Q: The target is a transcriptional repressor from Candidatus Uhrbacteria, possibly a single domain of it.

Target sequence: MDHCFIETNLKKIGLRKTVDRHKILERFAEHRTWSASQLFHALPHMDLSTVYRNIEILVQKNMIRPVHSHDDEIHYEQTQDTHHDHLICRQCDIVHCIPCPIRRISEHHLELFGLCETCKHQ

Starting minibinder: SNNNSVDLDNMTLSDVKDVIGEAADDYIDKKLTVRQFGERIIKYMQRKHREITGESLSAELTVVGRTIYIRFVAPSGKILEILLILQ

A: All structures and binding outcomes here are computer predictions, not measurements.

Q: What does S5A/Q36E/R66K do to the binder?

A: Predicted binding is essentially unchanged, so the starting design remains the current lead. A5 still touches the target's C116, E117 and K120 but loses serine's hydrogen bond to E117, suggesting that bond is dispensable. Binder positions 36 and 66 make no lasting target contact before or after.

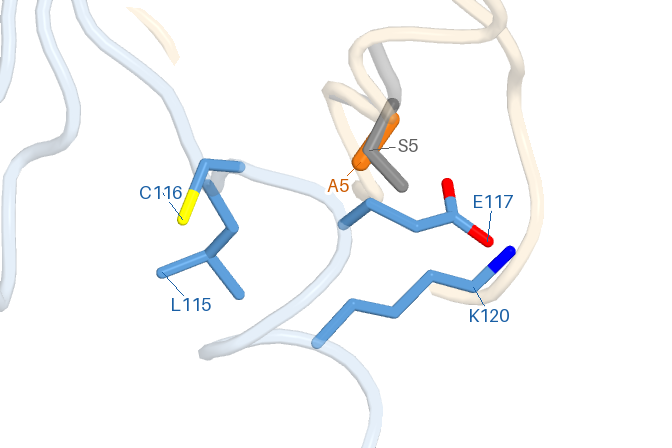
S5A beside target L115, C116, E117 and K120, with the old side chain gray, the new one orange and target residues blue. Only one of the repeated predictions is pictured each time, with dashes for its possible hydrogen bonds; a bond that most other predictions lack is treated as absent in the text.

Q: How does N2E/D25Y/L84M fare?

A: This mutant is predicted to bind worse and is dropped. In the binder's first helix, Y25 touches target R104 but cannot form aspartate's salt bridge, and binder D29 loses its bridge to R104 too. In the third strand, M84 keeps target I102 and L110 but loses H108, while E2 gains contact with target P99. The lost charge pairs are a plausible cause, though no substitution is isolated.

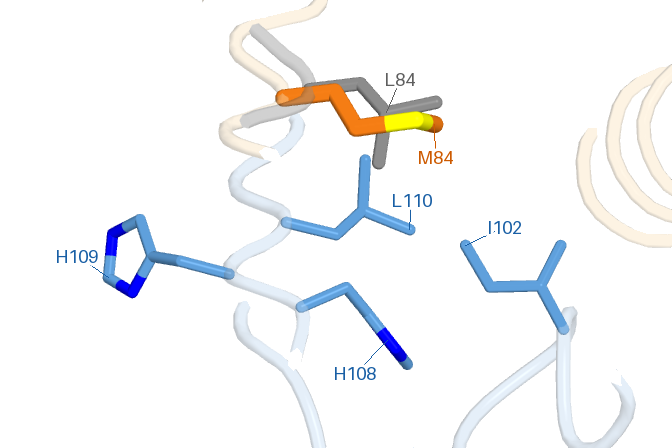
L84M with target I102, H108, H109 and L110.

Q: What about K17R, in the first helix?

A: Predicted affinity stays level, and lysine stays. Arginine keeps the contact with target P101 and adds a hydrogen bond to the P99 backbone, but its positive charge lies near target R103. Attraction and repulsion may cancel.

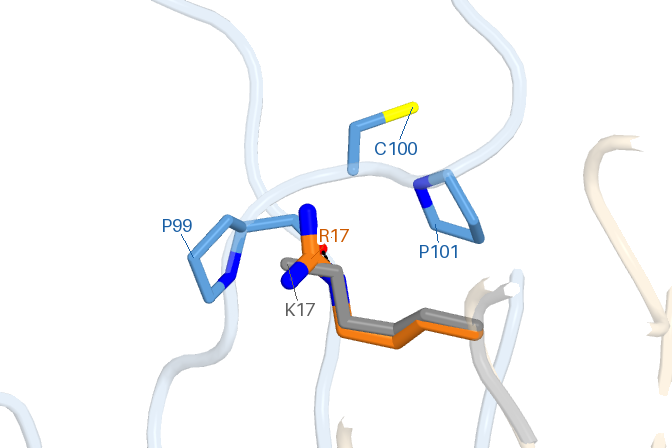
K17R with target P99, C100 and P101.

Q: And V6M, in the N-terminal loop?

A: The modelled interaction is about as strong, so the current lead stands. Methionine reaches target L87 and L112, to no evident benefit. Both residues form a backbone hydrogen bond with target L115, which may be this position's main job.

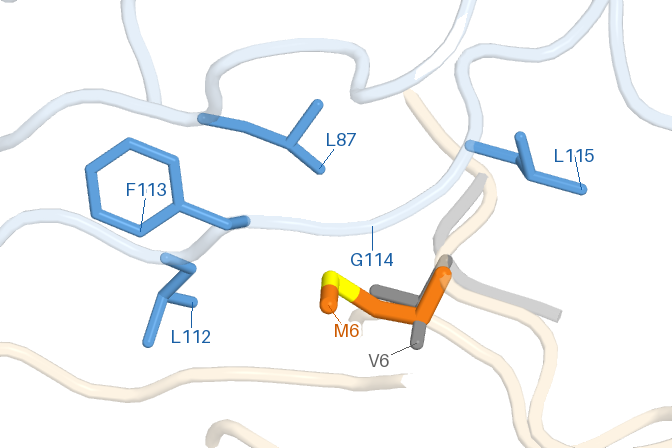
V6M with target L87, L112, F113, G114 and L115.

Q: What happens with K17L?

A: It is predicted to improve binding and becomes the current lead. Leucine rests against target P101 just as lysine did, so no new contact explains the gain. A nonpolar side chain probably suits the proline ring better, and it removes a positive charge from the neighborhood of target R103.

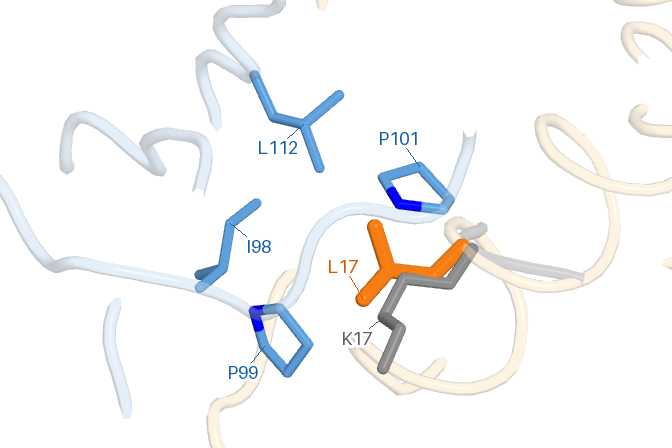
K17L with target I98, P99, P101 and L112.

Q: How does N3P/I79V compare?

A: It ties by the score and is not kept. Binder position 3 only grazes target E117 either way. In the third strand, V79 preserves the contact with target R90, so isoleucine's extra carbon seems unnecessary.

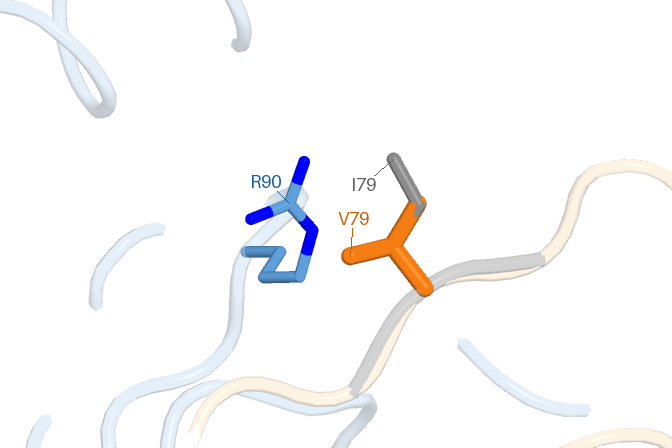
I79V beside target R90, with the old binder overlaid on the new pose.

Q: What comes of S1P/I20R/Q87N?

A: Predicted affinity is far lower, and the mutant is discarded. No reliable binding arrangement emerges, so its contacts cannot be read. In the current lead, position 1 has no stable target contact, Q87 pairs backbones with target E107, and I20 nestles among target P101, I102 and L110. Putting a charge into that hydrophobic patch is the likeliest problem, although three residues change together.

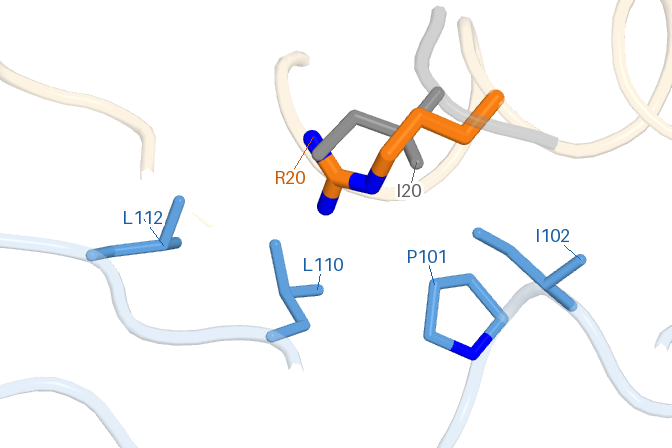
I20R with target P101, I102, L110 and L112.

Q: What does I28V do?

A: Predicted binding hardly moves, and the current lead is retained. From the first helix, the smaller valine reaches the same target residues, R104 and I105.

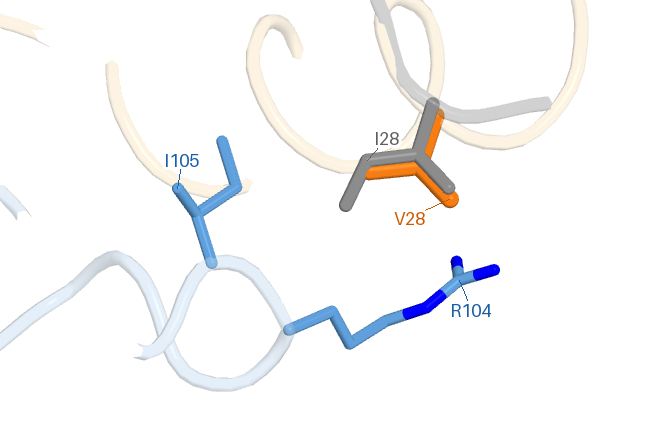
I28V with target R104 and I105.

Q: And the combination N3P/I28V/Y44K?

A: It is predicted to bind about equally well and is not adopted. V28 keeps its contacts, and position 44, in the second helix, has no lasting ones with either residue. Binder position 3 now brushes target H96 instead of E117, and S5 loses target K120, suggesting some play in this loop.

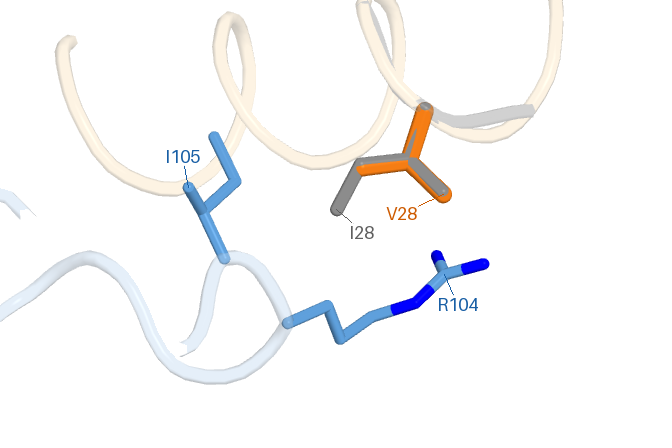
I28V beside target R104 and I105, with the old binder overlaid on the new pose.

Q: What is the result for S5H/Y27I/Q87T?

A: The modelled interaction holds steady, leaving the current lead in place. H5 hydrogen-bonds to target E117 but loses C116, while binder D7 and N10 gain polar bonds to target K120. I27 gives up tyrosine's contact with target I105. T87 keeps the backbone pairing with target E107 and adds a hydrogen bond there. Gains and losses may offset each other.

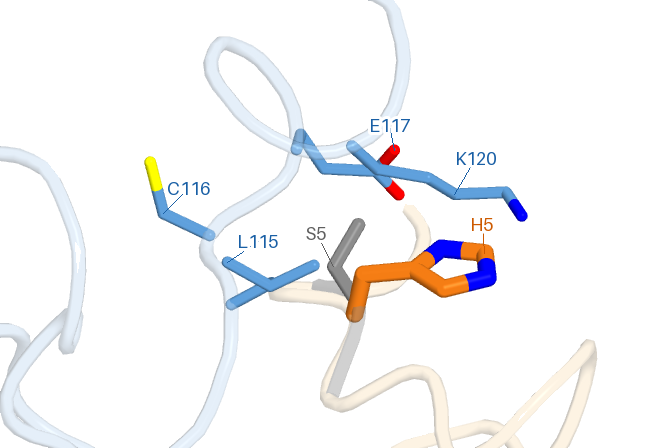
S5H with target L115, C116, E117 and K120.

Q: How about N3R?

A: The score is much the same, so it is set aside. Arginine could in principle form a salt bridge with target E117, but it only skims that residue, as asparagine does.

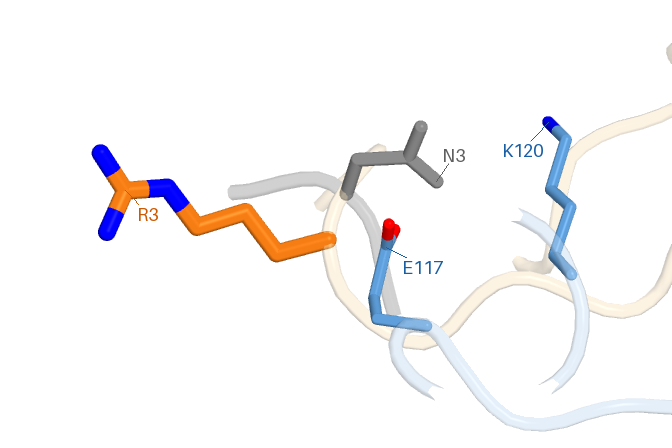
N3R with target E117 and K120.

Q: Where does N3D/D18P/D25E land?

A: The modelled interaction gets stronger, and this mutant becomes the current lead. The longer E25 keeps the salt bridge to target R104, D3 still grazes target E117, and position 18 stays clear of the target. Elsewhere, binder N4 and S5 gain hydrogen bonds to target H96 and K120 respectively, while V16 loses target L112. A resettled loop may help, but no single substitution can be credited.

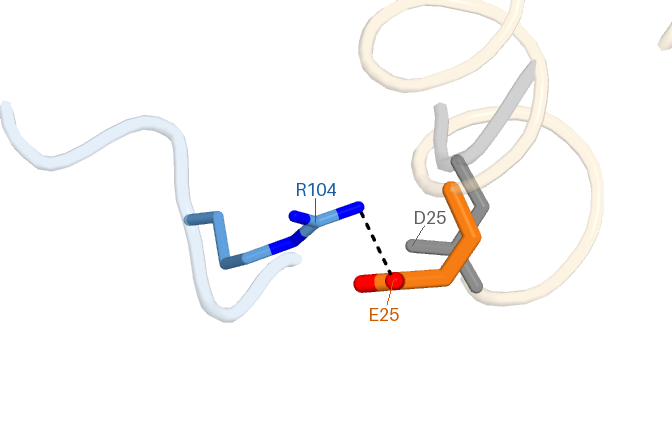
D25E with target R104.

Q: What does S5G/I28V do?

A: It is superior by the score and is carried forward. V28 keeps target R104 and I105. G5 loses serine's hydrogen bond to target K120 and touches that region only lightly. Binder N4 loses its bonds to target H96 and C97, while D3 moves against target K120 and E117, despite sharing the latter's charge. Glycine's flexibility may allow this rearrangement. I28V was neutral earlier, which points toward S5G, though neither is tested alone on this background.

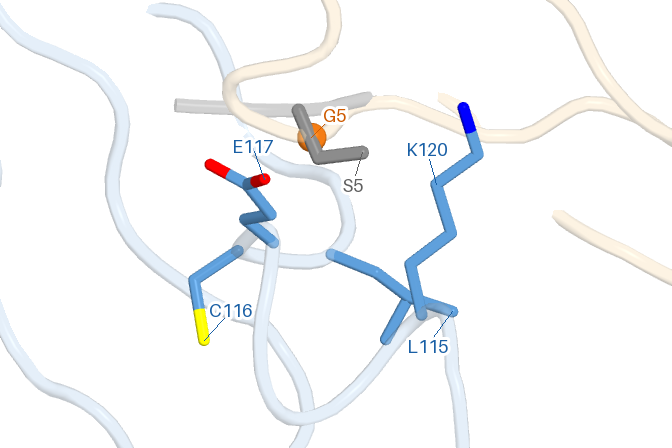
S5G with target L115, C116, E117 and K120.

Q: What about I20E?

A: This substitution is predicted to impair binding severely and is rejected. The binder shifts, and E20 loses target P101, I102 and L110, merely brushing R103. Even the distant binder D3 loses target E117 and K120. Along with the mutant containing I20R, this suggests that the hydrophobic patch accepts neither sign of charge.

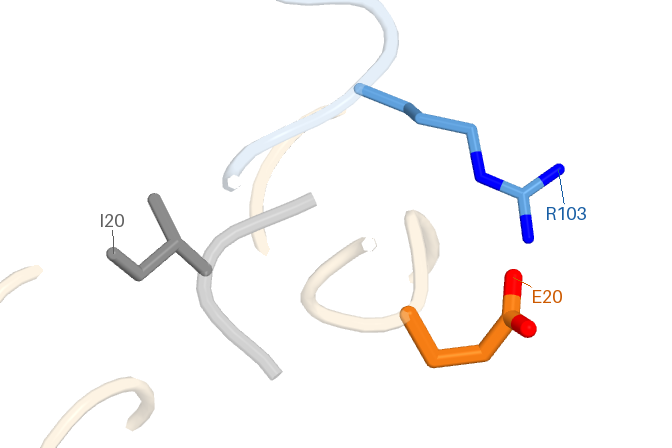
I20E near target R103, with the old binder overlaid on the new pose.

Q: How does G21Q/L84H/I85V do?

A: Predicted affinity is lower, so the current lead stays. Q21 makes fuller contact with target P101. H84 hydrogen-bonds to target H108 but loses I102, and V85 keeps its backbone bond to target H109 while losing the packing there. Binder D7 also loses target K120. Poorer nonpolar packing along the strand may be responsible, but the substitutions cannot be separated.

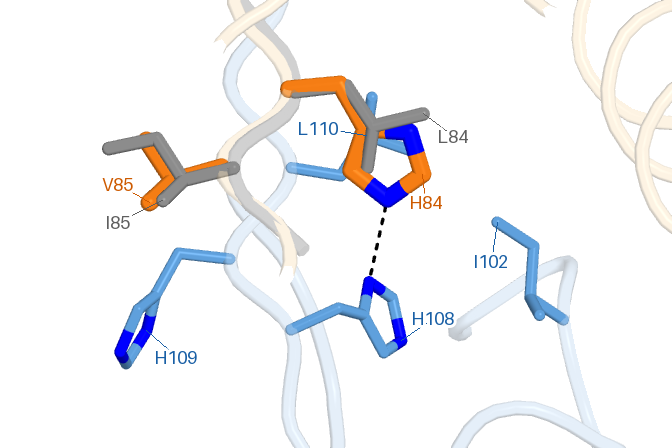
L84H/I85V with target I102, H108, H109 and L110.

Q: And F37Y, in the second helix?

A: Predicted binding is comparable, and phenylalanine is kept. Its contact with target I105 gives way to light touches on I102 and I105, and the added hydroxyl finds no hydrogen bond on the target.

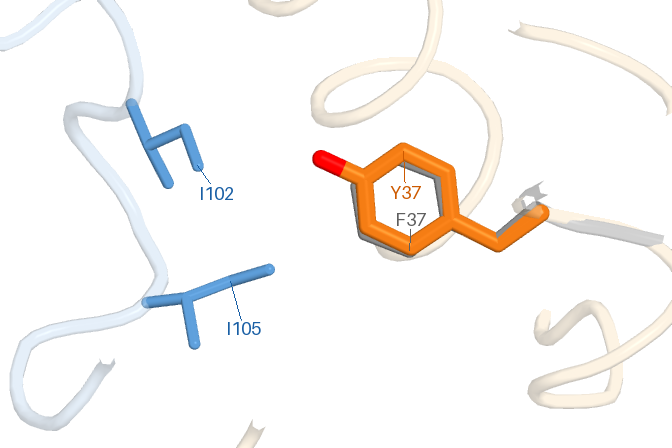
F37Y with target I102 and I105.

Q: Which design is best overall?

A: The one carrying N3D/S5G/K17L/D18P/D25E/I28V, which is predicted to bind far better than the starting design, with a confidently modelled interface.

Final sequence: SNDNGVDLDNMTLSDVLPVIGEAAEDYVDKKLTVRQFGERIIKYMQRKHREITGESLSAELTVVGRTIYIRFVAPSGKILEILLILQ

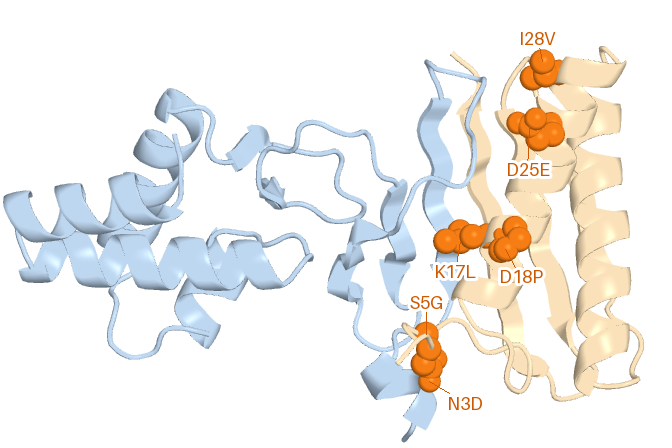
The final complex, with the target pale blue, the binder pale orange and side chains that differ from the start as orange spheres.

Q: What does this target want from a binder?

A: The predictions favor a strand laid alongside the target's own. Binder E81, L83, I85 and Q87 form backbone hydrogen bonds with target F113, E111, H109 and E107 respectively, and V6 adds one with L115.

They also favor nonpolar cover for target P101, I102, I105 and L110, supplied by binder L17, I20, A24, Y27, V28, F37, L84 and L86. The clearest evidence is for isoleucine at 20 and for leucine over lysine at 17. Position 28 accepts valine or isoleucine.

Around this core, acidic binder residues meet target positive charges: E25 and D29 pair with R104, E81 with R90, and D3 with K120. The N-terminal loop tolerates many side chains and may benefit from glycine at 5.

Above all, the predictions argue against charge at position 20. More tentatively, they disfavor losing the acid at 25 or replacing L84, since both occur only in combined mutants. Extra contacts alone often leave predicted binding unchanged.